# Substitutions in a minibinder against a polymerase beta nucleotidyltransferase domain-containing protein

The target was a bacterial polymerase beta nucleotidyltransferase domain-containing protein.

Target sequence: MLTTHEHKALDTLKNVISKKYKLIDFLIYGSKASGKDTEESDIDIMIELEEEGRNVRWDIYNMVAEINVSYGCVISPILFSRRELEDGPMDESPIYRRIAKEGIRI

Starting binder: DKEIAKEFLKLLKDFAESASSGDSKEVEEKFDAILGKVDKKTARLFYRIFAGNKRSIRRQRALNNR

The two are predicted to dock like this:
């Protein structure tokens, strides 16, 4: 379960991403979503963007790194583009199926 | 310490920029040096951030290469 501090870190990250990219979806999953978390659990998130490509992913990882160091938390993202989920086999991947079943949109 | 946090952030960004998995020795040495400059509580946090960052990047690369 997310603490207030972790919520703030995720809100900040979401805002930073939204200023530069078209953010389509933003979910937590894993132990933070199921409530089986410990104080040392990662914050697993899925980010869906309109944009795609290695440079976009690199930029998102830099944003996440800045938030993690600034807030002292461990956000662990997985990234999809809209095209990968609509056209691809990514909507059938085991990780996406887990997120779709257990994810909490924030 | 602000300067050490900046050094750590640069290391994380350098790792994310590098697509290469073959040159981890230099990154690990720099990371170990950073851990030596901070107290145990901060070192544990930095270790968790670094490990999580590596896991996320490796998972993403595996997904995108399949």
């Amino acid at each position: 379960m997310l603490t207030t501090h972790e919520h703030k870190a995720l809100d900040t990250l979401k805002n930073v991403i939204s200023k530069k990219y078209k953010l389509i979806d933003f979910l937590i999953y894993g132990s933070k979503a199921s409530g089986k978390d410990t104080e040392e659990s990662d914050i697993d998130i899925m980010i869906e963007l309109e944009e795609e490509g290695r440079n976009v992913r690199w930029d998102i990882y830099n944003m996440v790194a800045e938030i993690n160091v600034s807030y002292g938390c461990v956000i662990s993202p997985i990234l999809f583009s809209r095209r990968e989920l609509e056209d691809g086999p990514m909507d059938e991947s085991p990780i996406y199926r887990r997120i779709a079943k257990e994810g909490i949109r924030i | 310490d602000k300067e050490i946090a900046k050094e750590f952030l640069k290391l994380l960004k350098d790792f994310a920029e590098s697509a290469s998995s073959g040159d981890s020795k230099e990154v690990e040495e720099k990371f170990d040096a950073i851990l030596g400059k901070v107290d145990k509580k901060t070192a544990r946090l930095f270790y968790r951030i670094f490990a999580g960052n590596k896991r996320s990047i490796r998972r993403q690369r595996a997904l995108n290469n399949r």

All structures and binding effects here were predicted, and none was measured.

## Serine 20 to aspartate, asparagine 53 to phenylalanine, isoleucine 57 to leucine

In the binder, Ser20 (first helix) and Asn53 (third helix) had no lasting contacts, while Ile57 lay against target Tyr61. Grafting these substitutions onto the starting design left its predicted grip about unchanged, so the start remained the incumbent. Asp20 paired with target Arg54, Leu57 kept Tyr61 and Phe53 grazed it, but lost first-helix packing may have offset any gain.

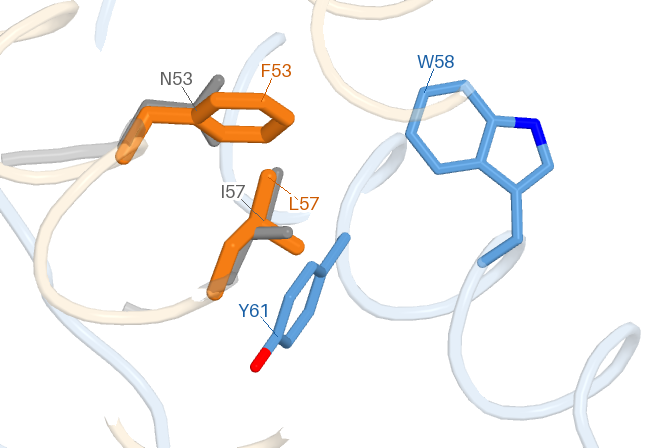
Isoleucine 57 to leucine and asparagine 53 to phenylalanine near Trp58 and Tyr61, with old side chains gray, new ones orange and target residues blue. Dashes in these pictures mark polar contacts in a single prediction; a bond that most other predictions lack is treated as absent in the text.

## Leucine 9 to methionine, leucine 45 to isoleucine, leucine 63 to isoleucine

First-helix Leu9 touched target Ala65 and Glu66. On the third helix, Leu45 met target Gly72, and Leu63 sat against target Ile78, Phe80, Met90 and Ile95. Predicted binding under these substitutions was impaired. Both isoleucines kept those partners, but Met9 traded Ala65 for Val69, and binder Lys13 lost its salt bridge to Glu66, a possible cause.

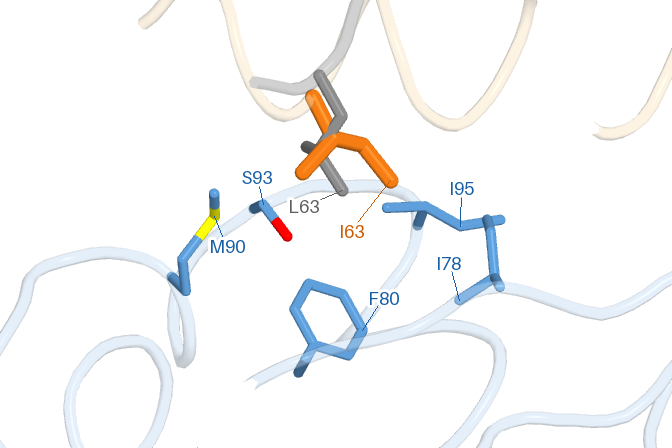
Leucine 63 to isoleucine among target Ile78, Phe80, Met90 and Ile95.

## Lysine 13 to tyrosine, leucine 45 to tyrosine, isoleucine 49 to valine

Lys13 touched target Asn62 and paired with Glu66, while Leu45 and Ile49 met target Gly72 and Asn68, respectively. The mutant's modelled binding was worse than the incumbent's. Tyr45 added backbone hydrogen bonds, but Tyr13 offered Glu66 only an uncharged hydrogen bond and Val49 scarcely reached the target, which may have cost more.

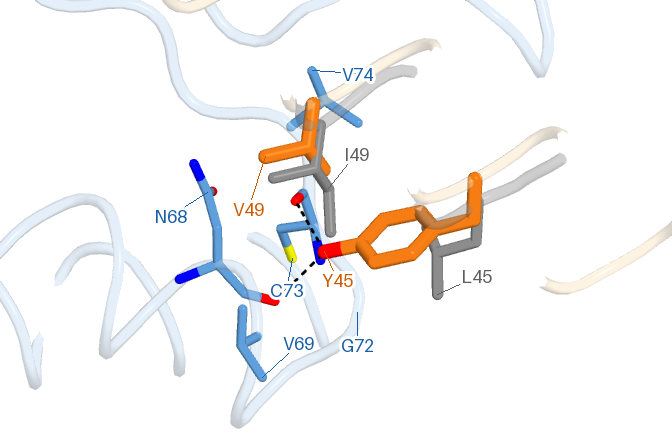
Leucine 45 to tyrosine and isoleucine 49 to valine beside target Asn68, Gly72 and Val74.

## Leucine 12 to valine, alanine 16 to glutamate, arginine 44 to lysine

Leu12 rested on target Ala65, Ala16 brushed target Trp58, Tyr61 and Asn62, and Arg44 paired with target Glu40. Grafting in these substitutions loosened the predicted grip. Lys44 kept the salt bridge, but the shorter Val12 nearly lost Ala65, and Glu16 put a charge against Tyr61, perhaps unsuited to that aromatic surface.

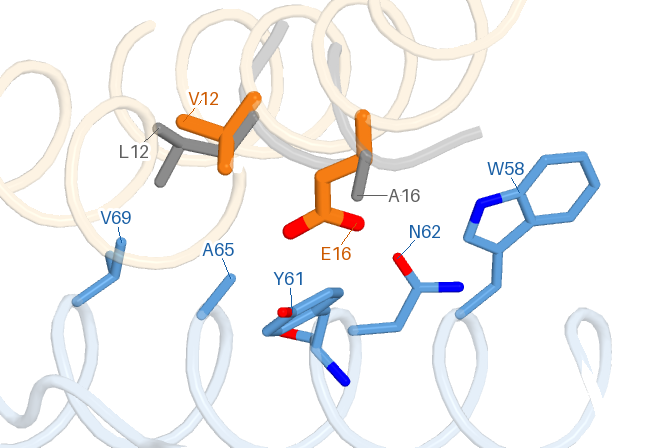
Alanine 16 to glutamate and leucine 12 to valine facing target Trp58, Tyr61 and Ala65.

## Leucine 12 to phenylalanine, leucine 45 to glycine, arginine 48 to alanine

Leu12 and Leu45 touched target Ala65 and Gly72, while Arg48 contacted target Val74 and hydrogen-bonded to the Glu40 backbone. Computed binding was severely impaired. The binder docked differently, with Phe12 on target Trp58, Tyr61 and Asn62, and Ala48 on Ser76. Trimming two third-helix side chains while enlarging another residue probably undid the original fit.

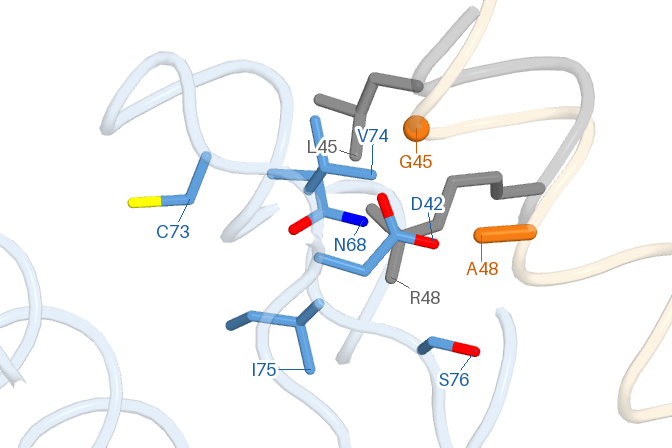
Arginine 48 to alanine and leucine 45 to glycine near target Val74 and Ser76, with the old binder overlaid on the new pose.

## Leucine 9 to tryptophan, arginine 44 to glutamate, arginine 55 to threonine

Leu9 lay on target Ala65 and Glu66, while Arg44 and Arg55 paired with Glu40 and Asp42 in an acidic target loop. Predicted binding fell far below the incumbent's. No reliable docking arrangement emerged, so charge repulsion, lost salt bridges and tryptophan's bulk remained only suspects.

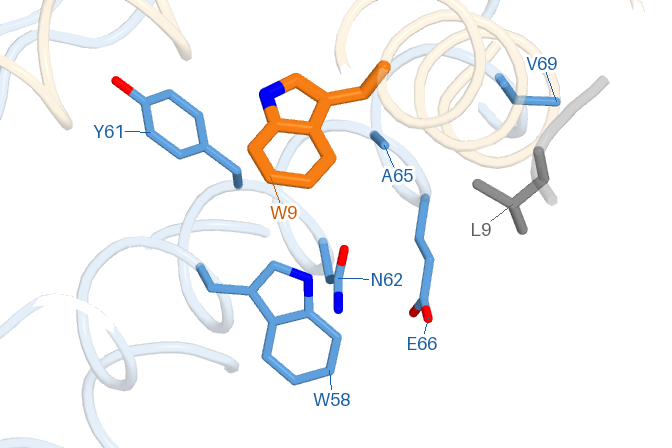
Leucine 9 to tryptophan, overlaid on the earlier pose near target Ala65, Glu66 and Val69.

## Arginine 44 to lysine, arginine 48 to asparagine, leucine 63 to isoleucine

Both arginines engaged target Glu40, and Leu63 occupied the hydrophobic patch around target Phe80. These substitutions loosened the incumbent's modelled grip. Lys44 and Ile63 retained their partners, whereas Asn48 seemed too short to hold Glu40 and Val74. Still, the first two had also appeared in earlier weakened mutants and could have contributed.

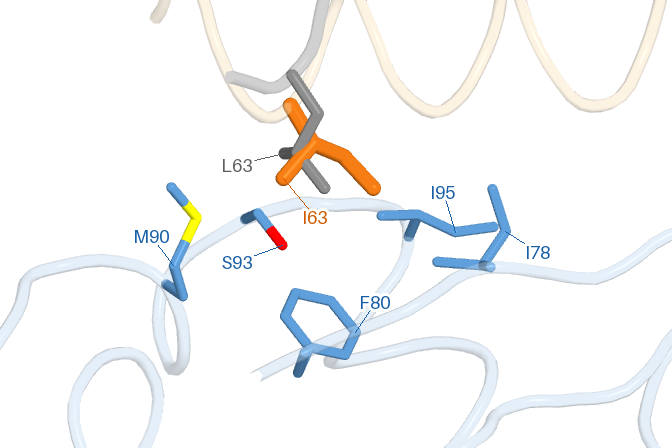
Leucine 63 to isoleucine against target Ile78, Phe80, Met90 and Ile95.

## Isoleucine 57 to phenylalanine, arginine 59 to leucine, glutamine 60 to methionine

Ile57 touched target Tyr61, Arg59 hydrogen-bonded to target Tyr29, and Gln60 bonded to the backbone of target strand residue Leu79. Predicted binding was greatly impaired. All three replacements found hydrophobic contacts, but both hydrogen bonds vanished, suggesting that packing could not replace them.

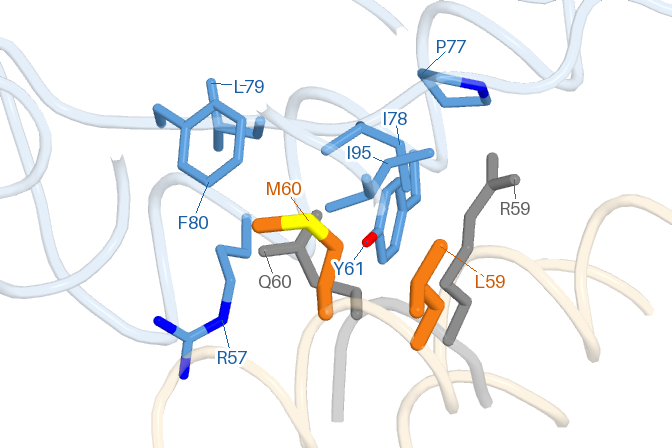
Glutamine 60 to methionine and arginine 59 to leucine near target Tyr61, Ile78 and Leu79.

## Alanine 16 to valine, phenylalanine 31 to valine, arginine 66 to glutamine

Ala16 only skimmed the target, and neither second-helix Phe31 nor terminal Arg66 held it. Computed binding was better than the incumbent's, and this mutant took its place. Val16 nestled against target Trp58 and Tyr61 while the other two stayed clear. Added hydrophobic packing was the likeliest explanation, though valine 16 was never tested alone.

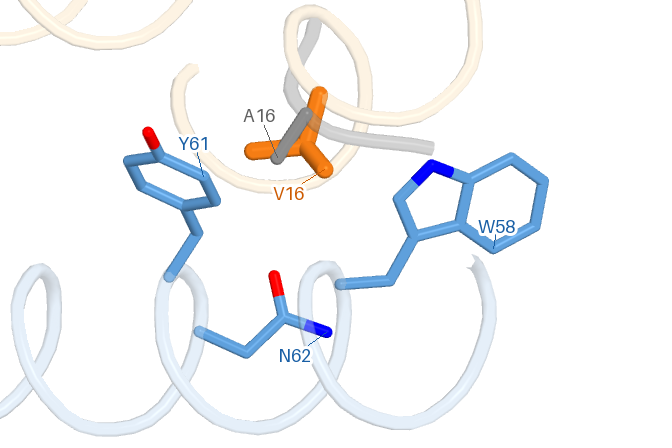
Alanine 16 to valine beside target Trp58, Tyr61 and Asn62.

## Serine 20 to aspartate, asparagine 53 to phenylalanine, arginine 61 to valine

Ser20 now touched target Trp58, Asn53 grazed target Tyr61, and binder Arg61 had no regular partner. Grafting these substitutions onto the incumbent improved its predicted grip, and all were carried forward. Asp20 paired with target Arg54 and hydrogen-bonded to Trp58, Phe53 covered target Tyr61, Val64 and Ala65, and Val61 joined the packing around Trp58. The first two had brought no net gain earlier, so they may have needed the new valines nearby.

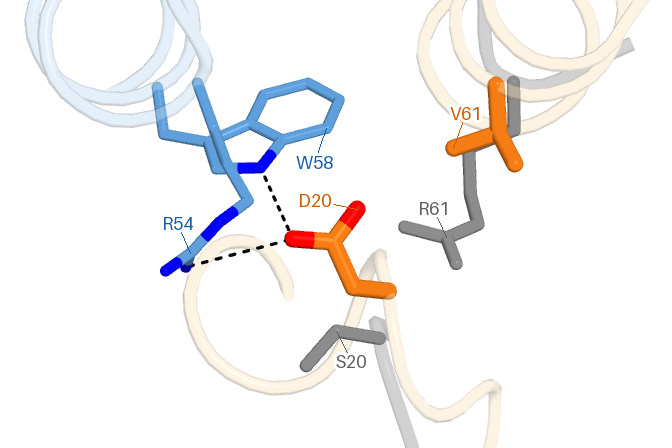
Serine 20 to aspartate and arginine 61 to valine around target Arg54 and Trp58.

## Isoleucine 49 to leucine, isoleucine 57 to leucine, glutamine 60 to tyrosine

Ile49 touched target Asn68, Ile57 spanned target Trp58 and Tyr61, and Gln60 hydrogen-bonded to target Tyr61 and Leu79. Modelled binding was sharply impaired. Leu49 added Val74, but Tyr60 held only target Arg57, and several binder residues lost Trp58. The ring probably could not fit where glutamine had.

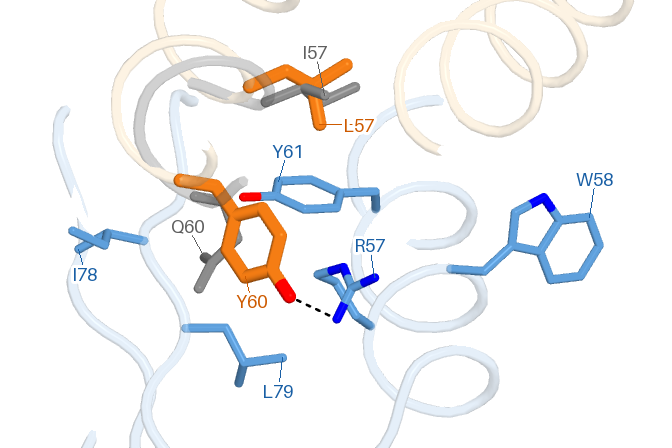
Glutamine 60 to tyrosine and isoleucine 57 to leucine near target Arg57, Trp58 and Tyr61.

## Aspartate 1 to serine, serine 56 to alanine, isoleucine 57 to leucine

Asp1 made no lasting contact, Ser56's backbone hydrogen-bonded to target Tyr61, and Ile57 touched target Trp58 and Tyr61. Predicted binding was on par with that of the incumbent, which stayed. Ala56 met target Ser76 instead, and Leu57 kept both aromatic partners, suggesting that it had not driven the preceding loss.

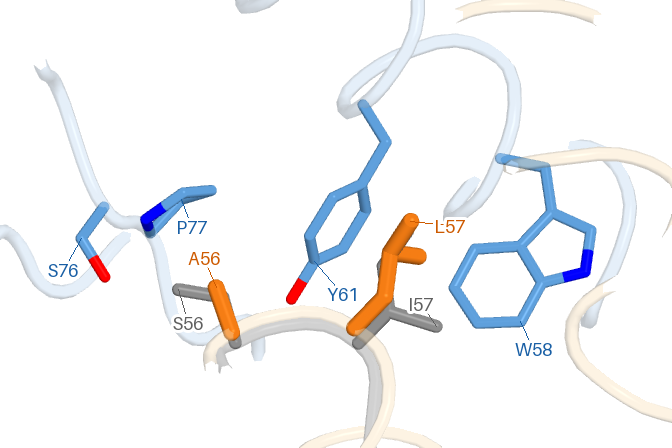
Serine 56 to alanine and isoleucine 57 to leucine near target Trp58, Tyr61 and Ser76.

## Phenylalanine 15 to leucine, glycine 52 to alanine, serine 56 to alanine

Phe15 had no target partner, Gly52 skimmed target Asp42 and Ser76, and Ser56 bonded to Tyr61 through its backbone. These substitutions tightened the computed grip, making a new incumbent. Ala56 kept that bond, Ala52 touched only lightly, and binder Arg48 gained salt bridges to target Glu40 and Asp42. Alanine favors helices and may have steadied this stretch.

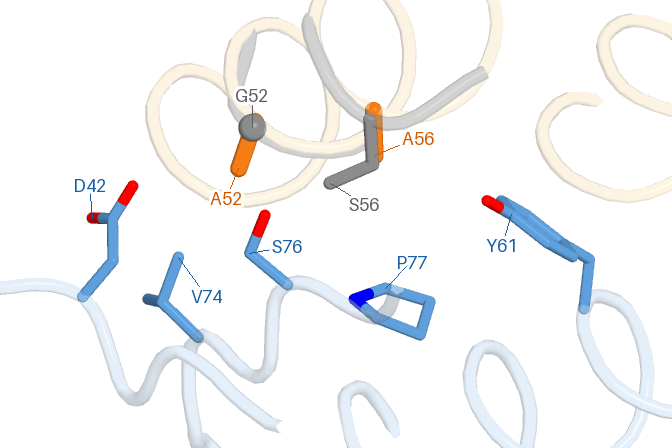
Serine 56 to alanine and glycine 52 to alanine near target Asp42, Tyr61 and Ser76.

## Leucine 11 to alanine, aspartate 20 to glutamate, phenylalanine 53 to glutamine

Leu11 lacked target contacts, Asp20 held target Arg54 and Trp58, and Phe53 covered target Tyr61, Val64 and Ala65. Predicted binding was roughly preserved, and the incumbent stood. Glu20 kept both partners, while Gln53 hydrogen-bonded to the Tyr61 backbone, perhaps compensating for the missing ring.

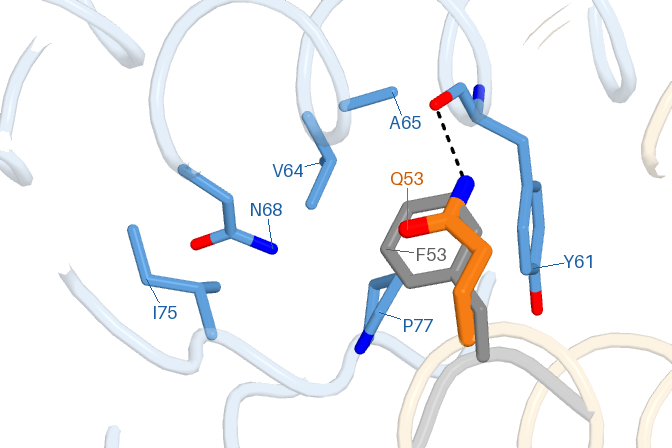
Phenylalanine 53 to glutamine beside target Tyr61, Val64 and Ala65.

## Alanine 19 to glycine, aspartate 20 to glutamate, phenylalanine 53 to leucine

Ala19 and Asp20 both met target Trp58, and Phe53 lay across the same target helix. Modelled binding was worse than the incumbent's. Gly19 lost contact, Glu20 switched from target Arg54 to Arg57, and Leu53 retained only Tyr61. Since Glu20 had just been tolerated, thinner packing was the likelier cause.

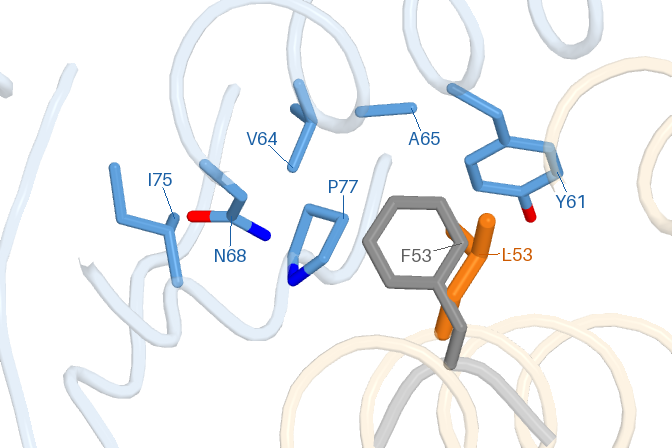
Phenylalanine 53 to leucine near target Tyr61, Val64 and Ala65.

## Alanine 52 to glycine, arginine 59 to lysine, glutamine 60 to isoleucine

Ala52 brushed the target, Arg59 held target Tyr29 and Ile78, and Gln60 bonded to target Tyr61 and Leu79. Grafting in these substitutions greatly loosened the predicted grip. Gly52 and Lys59 made no lasting contacts, and Ile60 touched target Arg57 and Tyr61 without hydrogen bonds, again implicating the lost polar links.

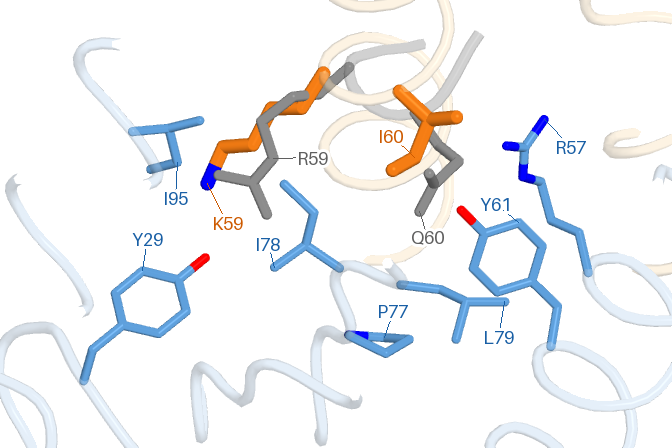
Glutamine 60 to isoleucine and arginine 59 to lysine near target Tyr29, Tyr61 and Leu79.

## What the target wants from a binder

The best design, predicted to bind far better than the start, carried Leu15, Val16, Asp20, Val31, Ala52, Phe53, Ala56, Val61 and Gln66.

Final binder: DKEIAKEFLKLLKDLVESADSGDSKEVEEKVDAILGKVDKKTARLFYRIFAAFKRAIRRQVALNNQ

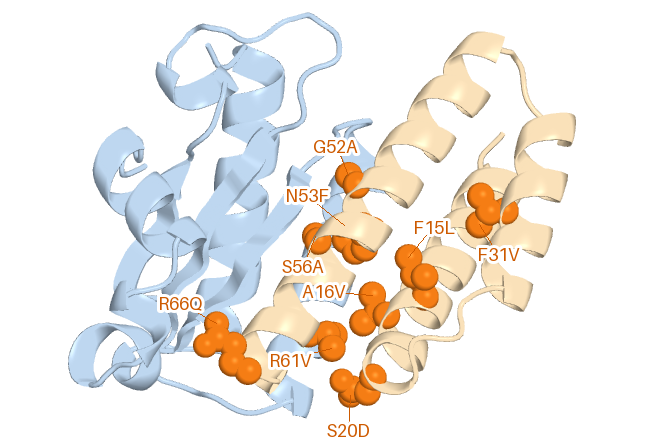
The final complex, with the target pale blue, the binder pale orange and substituted side chains as orange spheres.

The predictions favor compact hydrophobic residues at binder positions 16, 19, 57 and 61 around target Trp58 and Tyr61, with phenylalanine or glutamine at 53 and an acid at 20 facing target Arg54. They favor keeping binder Arg44, Arg48 and Arg55 against the acidic loop, Lys13 against target Glu66, Leu9 and Leu12 on the target helix, and Leu63 on the hydrophobic patch.

They also favor the hydrogen bonds of binder Arg59 and Gln60: every mutant replacing Gln60 fared far worse, though always alongside other substitutions. They argue against swapping such polar links for hydrophobic bulk, placing an acid at 16 or 44, or introducing glycine into the contacting helices.